# Shaping a minibinder against Avd

We start with a helical minibinder of 69 residues, which lays its first, third and fourth helices against a largely helical surface of Avd, a diversity-generating retroelement protein from Chloroflexota. Every structure and every verdict on binding here comes from computation, with nothing measured.

The starting binder: MNKKALKVFEKLKKIFNKVINEKDKKELEKIFQKWKKAPTEENTYELVEYFNFLFMKYPEELKKLEKQL

The target: MPATATPGGCAGRYCVTWCSEYKEHMQQSPIFAKTYDLLLWLIPTTTKFPREHRFVLAKSVQETALRFQETLIEAGLAAARSKPARLAEADVLLTKLRFYLRICLDLSIITPRQDQHVAEMVTEVGRLLGGWRESLTEGDQRGARSGDRSQPGGARSGDRPQQESFTLA

Predicted complex (target, then binder):
Amino acid sequence: MPATATPGGCAGRYCVTWCSEYKEHMQQSPIFAKTYDLLLWLIPTTTKFPREHRFVLAKSVQETALRFQETLIEAGLAAARSKPARLAEADVLLTKLRFYLRICLDLSIITPRQDQHVAEMVTEVGRLLGGWRESLTEGDQRGARSGDRSQPGGARSGDRPQQESFTLA
Amino acid sequence: MNKKALKVFEKLKKIFNKVINEKDKKELEKIFQKWKKAPTEENTYELVEYFNFLFMKYPEELKKLEKQL
């Protein structure tokens, strides 16, 4: 019987636990979508930079933004204990991206309207990144701090193989 | 024509100098003066890449500097 949700397991606390993991997964999805939108704007915009700045600032912006996306992907694929370090690296890359974009504005390579648009996208991605980082710290602390260093048996909630029912082509 | 670039990169140098060590300050100054004397694309690339290197070396310190931009 596919009563994977035990009748007593879905009532009360267990639903809350699954909702928390579900919320984290949904937060990961929006950050990837917003980062993709950022790249779709950034890459063509930087390709149009004046020649004298194209191989310096355009490349710096593009490489930083692409590395940021790659780092998020690596964080999504990483083991749970490795995720915080990957996301900290992503936060550094986002800060570097803001510096490069500020240089582009100050050099008048992008307009104030372009700066406002990209700053809104970067801010939104940053908020999602901060939320992802906080969710890992809060979840980790609660699960790990219930006693001494004996590993919590709660890791099985993230390792359920039932998810193979979502077959991707 | 390079008045804006000089202003921007001087500001960045001052900001980085608040947190990087003395050896890195000397190297940044050398690269900056090379760029200032001849702001070619090659020298500008070298300067920007050195800022990038410093970001990788001092990530926490430079994150605090976001407020000054």

On binder helix 1, V8, F9 and L12 gather around target I103. On helix 3, T44, Y45 and V48 cover target V56, while binder F55 rests on target K96 and F99. Helix 4 adds salt bridges, from K63 to target D91 and from E66 to target R98. This design is our current lead, and each variant is made from, and compared with, the lead of the moment.

## 1. M56Q+L65Y

The M56Q+L65Y variant is predicted to bind about as well as the current lead. Binder M56 grazes target K96, and glutamine only brushes K96 and V92. Neither residue at position 65 makes steady contact. Both positions seem peripheral in this pose, and we keep neither change.

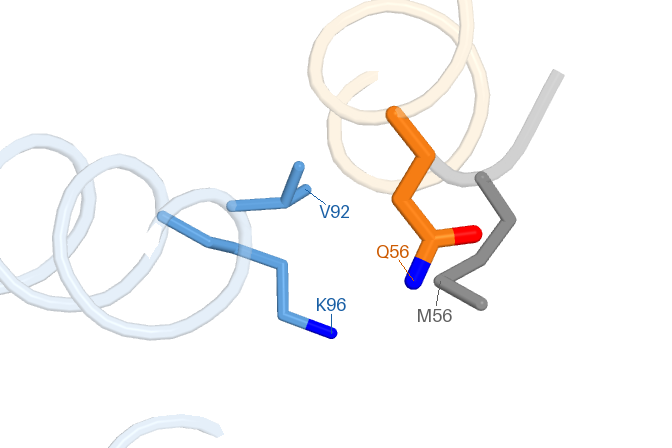
M56Q near target V92 and K96, with the old side chain gray, the new one orange and target residues blue. Only one of the repeated predictions is pictured each time, with dashes for its possible hydrogen bonds; the text counts only contacts that most of the models share.

## 2. E41R+K63N

E41R+K63N leaves us with a weaker predicted binder. In the lead, binder E41 skims target V56, and binder K63 pairs with target D91. Neutral asparagine cannot form that salt bridge, which may matter, but the variant has no reliable pose and either change could be responsible.

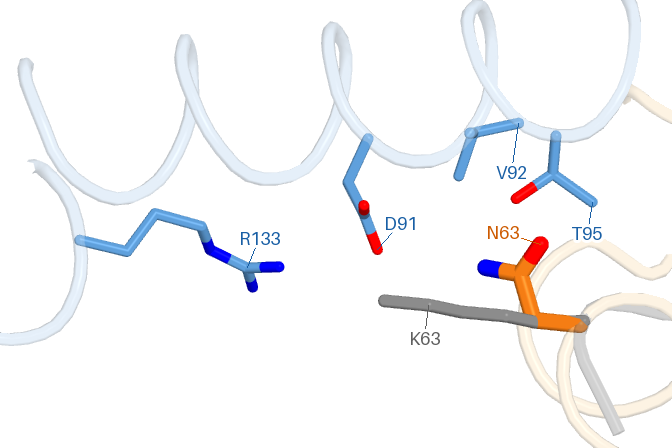
K63N, laid onto the earlier pose, near target D91, V92, T95 and R133.

## 3. Y45F+K63F

Introduced into this binder, Y45F+K63F impairs predicted binding. Binder Y45, which lies against target V56, loses its hydroxyl, and position 63 again loses the charge that complements target D91. The repeat suggests that the lysine is useful, though the variant cannot be placed with confidence.

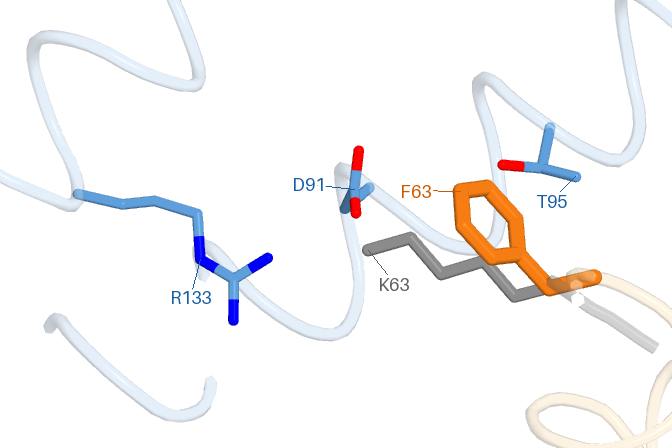
K63F beside target D91, T95 and R133.

## 4. L65V

With L65V in place, we expect much the same binding. Neither leucine nor the smaller valine touches the target steadily. A hydrogen bond appears between binder N52 and target Y100 without evident benefit, and the starting design remains the current lead.

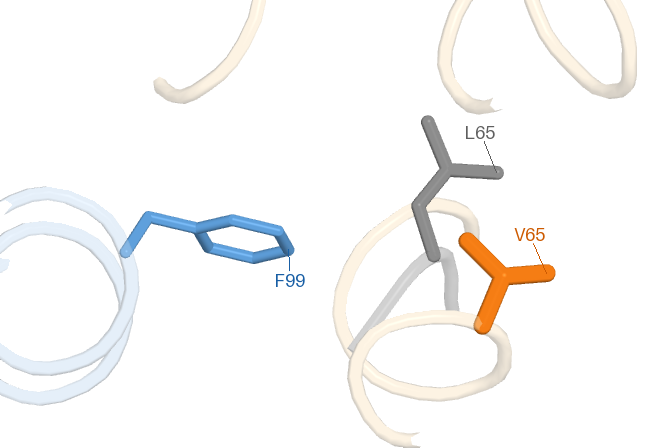
L65V shown with target F99.

## 5. V48M+N52D

Swap in V48M+N52D and predicted binding becomes far stronger. On helix 3, methionine lies against target V56 and Y100, as valine did. Binder N52 offered target K96 a hydrogen bond, whereas D52 forms a salt bridge with it and hydrogen-bonds to target Y100. Charge pairing is an attractive explanation, but the longer methionine may also fit better. Both changes enter the current lead.

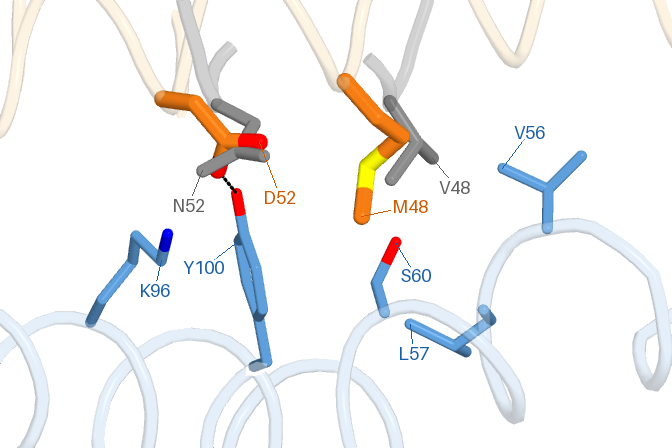
V48M+N52D among target V56, L57, S60, K96 and Y100.

## 6. Y45I+F55Q

The computed effect of Y45I+F55Q on binding is severely detrimental, and no dependable pose emerges. In the lead, binder Y45 only grazes target V56, while binder F55 spreads across target T95, K96, F99 and Y100. Trading that broad ring for a polar amide is the likelier cause, although the changes are not separated.

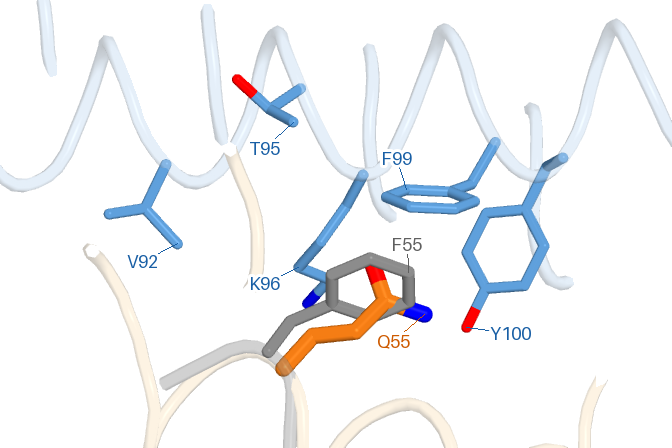
F55Q facing target V92, T95, K96, F99 and Y100.

## 7. L62F

The L62F variant binds about equally well in the prediction. Binder L62 lightly touches target T95 and F99, and phenylalanine settles against F99. The added aromatic contact brings no clear gain, so leucine stays.

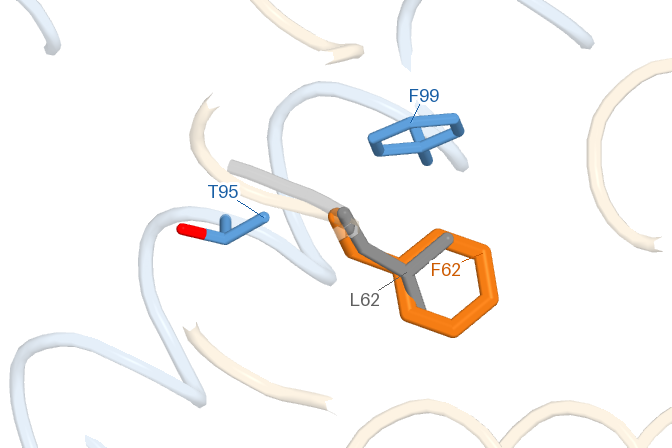
L62F beside target T95 and F99.

## 8. D52N+L62G

D52N+L62G leaves a far weaker predicted binder, with no trustworthy placement. Restoring asparagine removes the charge that pairs with target K96. Glycine deletes the side chain near target T95 and F99, and its flexibility may loosen helix 4. Either could contribute.

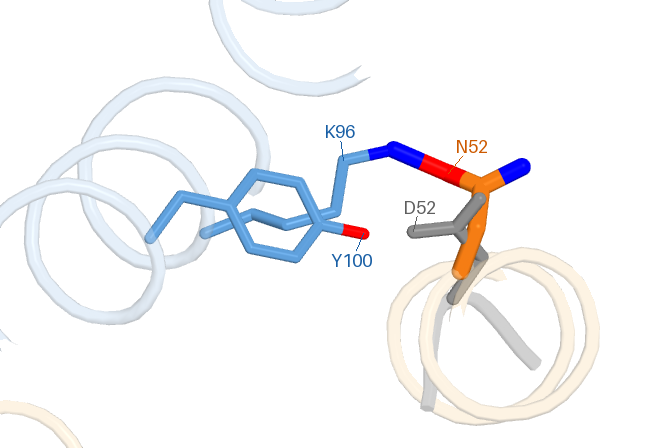
D52N beside target K96 and Y100.

## 9. L12Y+P59L

Once introduced, L12Y+P59L sharply impairs modelled binding. Binder Y12 still meets target F99 and I103 and adds a hydrogen bond to D106, while binder L59 sits on target V92 as proline did. But the pose shifts: among other gains and losses, binder V8 leaves target I103, and binder E66 leaves target F99. A new hydrogen bond may count for little if the surrounding fit suffers.

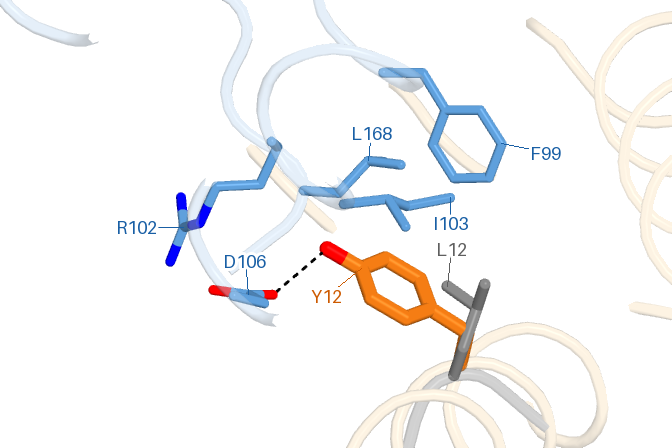
L12Y near target F99, R102, I103 and D106, with the old binder laid onto the new pose.

## 10. Y45E

With Y45E in place, the binder is expected to bind better. Tyrosine only skimmed target V56. Glutamate lies against it and reaches target K59 to form a salt bridge. That pairing plausibly outweighs the lost contact between binder F55 and target T95, and Y45E joins the current lead.

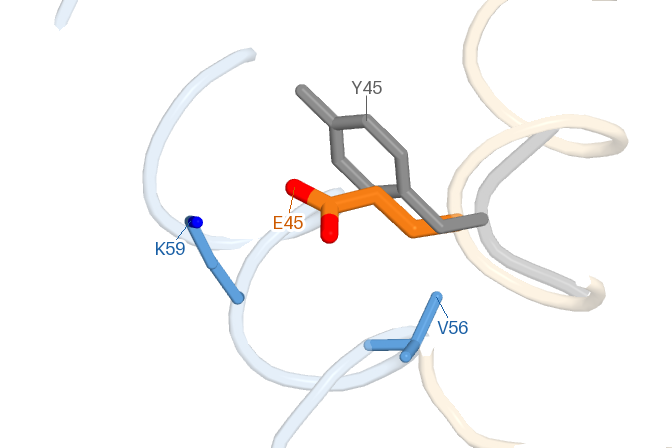
Y45E beside target V56 and K59.

## 11. F9S

Swap in F9S and predicted binding ends up far weaker. Binder F9 leans on target I103, whereas small, polar serine finds no steady partner. Despite some new contacts elsewhere, binder L12 loses target F99, binder E45 loses target K59, and binder F55 loses target Y100. The ring seems to help seat the wider interface.

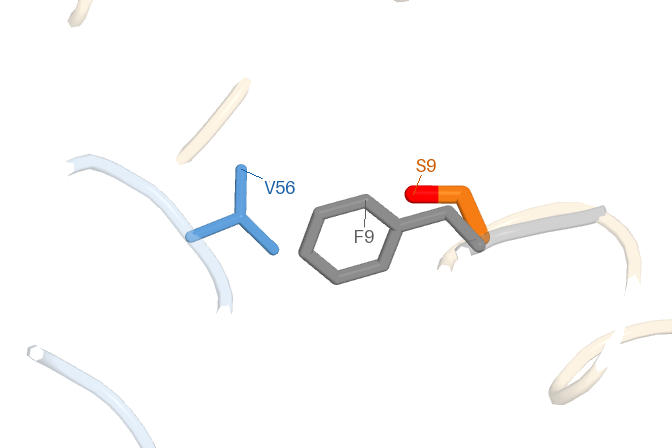
F9S near target V56, with the old binder laid onto the new pose.

## 12. F9L+L62P

The predicted effect of F9L+L62P on binding is strongly unfavorable. Leucine takes the aromatic ring away from target I103, and proline, near target T95 and F99, may distort binder helix 4. With the variant's pose uncertain, both explanations remain conjecture.

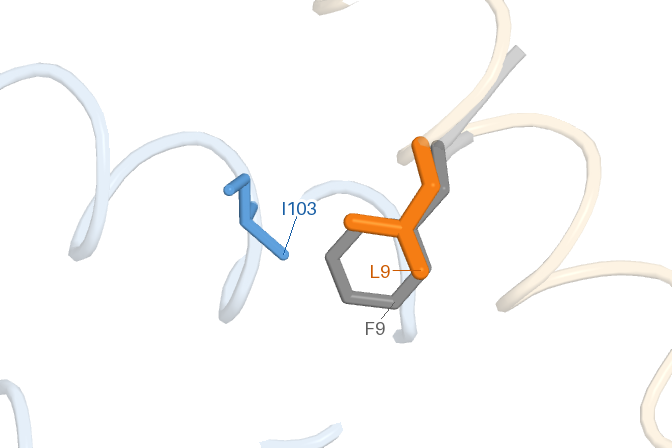
F9L, laid onto the earlier pose, beside target I103.

## 13. D52Y+L62F

The D52Y+L62F variant is predicted to bind far worse. Tyrosine gives up the salt bridge to target K96, instead lying across T95, K96 and F99 and hydrogen-bonding to the V92 backbone. The pose moves, binder V8 and F9 leave target I103, and binder F62 merely brushes target F166. L62F alone was neutral in an earlier lead, so suspicion falls on the tyrosine.

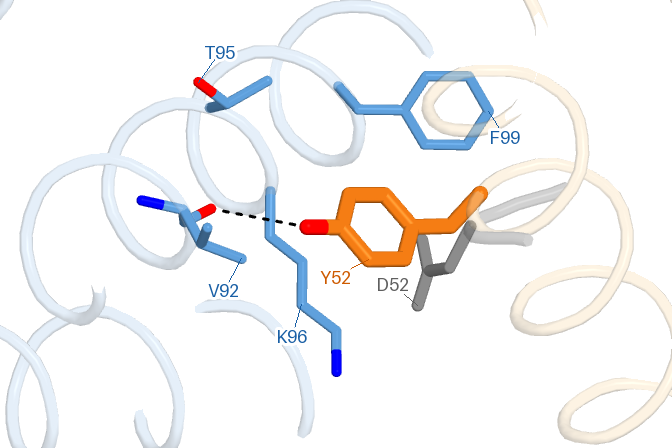
D52Y among target V92, T95, K96 and F99, with the old binder laid onto the new pose.

## 14. D52W+L69Q

Introducing D52W+L69Q has little effect on predicted binding. Tryptophan also trades the salt bridge for contact with target T95, K96 and F99. Binder Q69 loses leucine's hold on target F99 and R102, just grazing L168. In the shifted pose, new contacts such as binder M48 on target L57 may compensate. So neither bulk nor lost charge at position 52 fully explains the tyrosine result. The lead is unchanged.

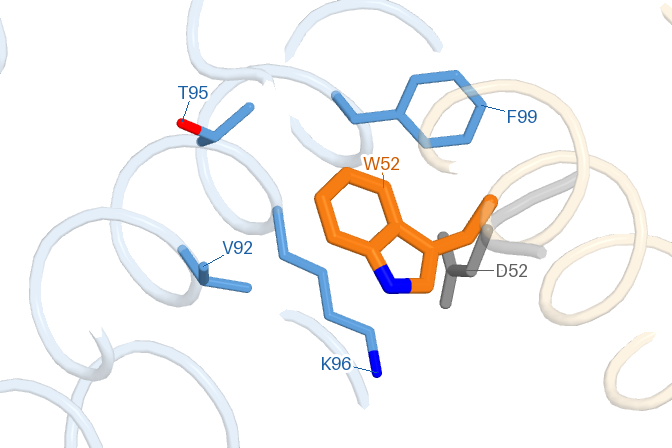
D52W among target V92, T95, K96 and F99, with the old binder laid onto the new pose.

## 15. E66L

With E66L in place, we expect far worse binding. Leucine preserves the contact with target F99 but cannot pair with target R98, and binder L69 also slips off F99. Hydrophobic contact here is apparently a poor substitute for the salt bridge.

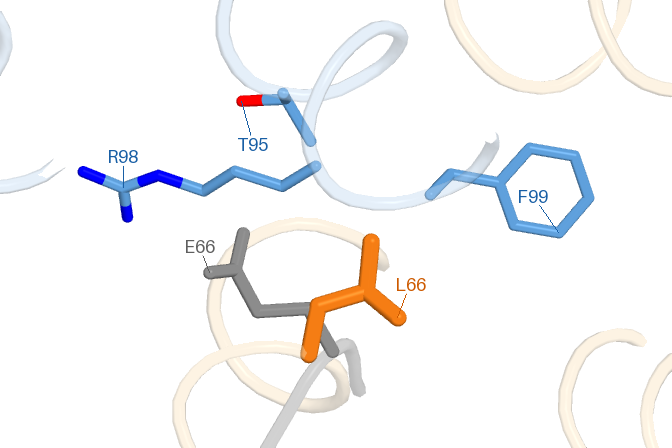
E66L beside target T95, R98 and F99.

## 16. K4G+K11A

Swap in K4G+K11A and we have a far stronger predicted binder. Binder K4 touched target L107 and hydrogen-bonded to S108, while glycine lightly meets target E52 and H53. Binder K11 sat near the like charge of target R102, while alanine nestles against target I103.

The pose shifts too, bringing binder V8 onto target L57 and binder F9 onto target V56. Less repulsion and less bulk may let helix 1 settle differently, though we cannot credit either change alone. This becomes the current lead.

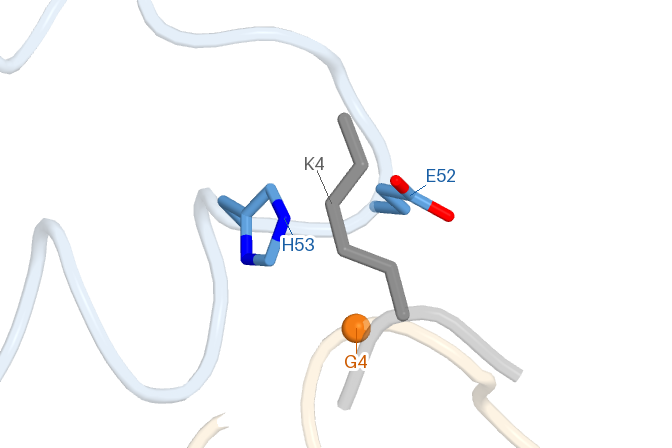
K4G near target E52 and H53, with the old binder laid onto the new pose.

## 17. F55Q+L62I

The effect of F55Q+L62I on computed binding is very damaging, and no convincing pose remains. In the lead, binder F55 covers target K96, F99 and Y100, and binder L62 also rests on F99. Isoleucine stays hydrophobic, though its branching suits a helix less well. F55Q again accompanies a large loss, which points toward the ring without isolating it.

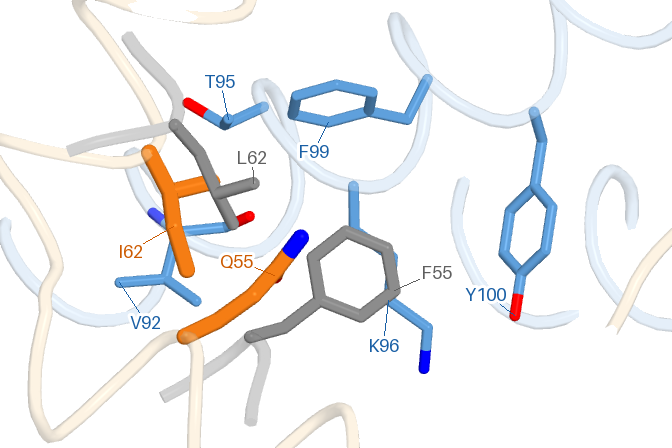
F55Q+L62I facing target V92, T95, K96, F99 and Y100.

## 18. L69W

The L69W variant is predicted to bind about as well as the current lead. At the binder's tail, tryptophan retains leucine's contact with target R102 and adds F99. The contacts do not explain why this gains nothing, and we keep leucine.

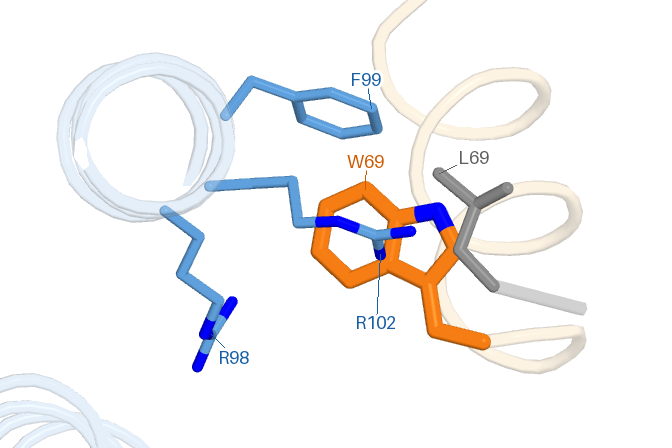
L69W near target R98, F99 and R102.

## What Avd wants from a binder

The best design overall is variant 16, which carries K4G+K11A+Y45E+V48M+N52D. It has a confidently modelled interface and is predicted to bind far better than the start.

Its sequence: MNKGALKVFEALKKIFNKVINEKDKKELEKIFQKWKKAPTEENTEELMEYFDFLFMKYPEELKKLEKQL

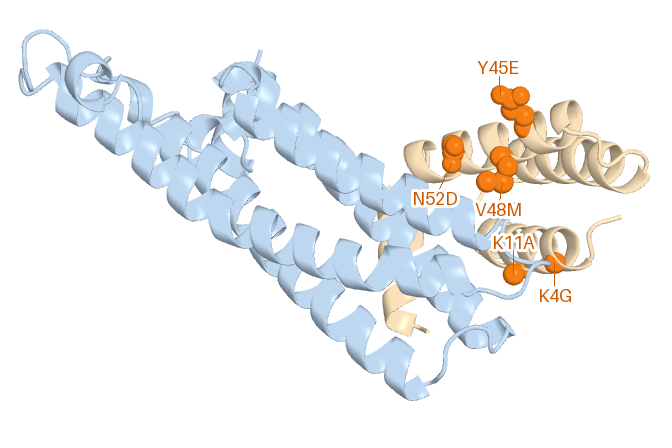
The final complex, with the target pale blue, the binder pale orange and side chains that differ from the start as orange spheres.

The predictions favor a hydrophobic center. Binder F55 covers target K96, F99 and Y100, with binder I15, L62 and L65 also around F99. Binder V8, F9 and M48 meet target V56, and binder A11 and L12 meet target I103. Small residues at binder positions 4 and 11, taken together, are preferred to lysines.

Around that center, they favor complementary charges: binder D52, K63 and E66 opposite target K96, D91 and R98, respectively. Position 52 has some latitude, since tryptophan is tolerated alongside L69Q. Glutamate at binder position 45 helps when introduced, although its bridge to target K59 is not among the final contacts.

They argue against making binder F9 or F55 polar, removing the charge at 66 and probably 63, and, more tentatively, putting glycine or proline at 62. Larger aromatics at 62 or 69, on their own, add contact without improving predicted binding.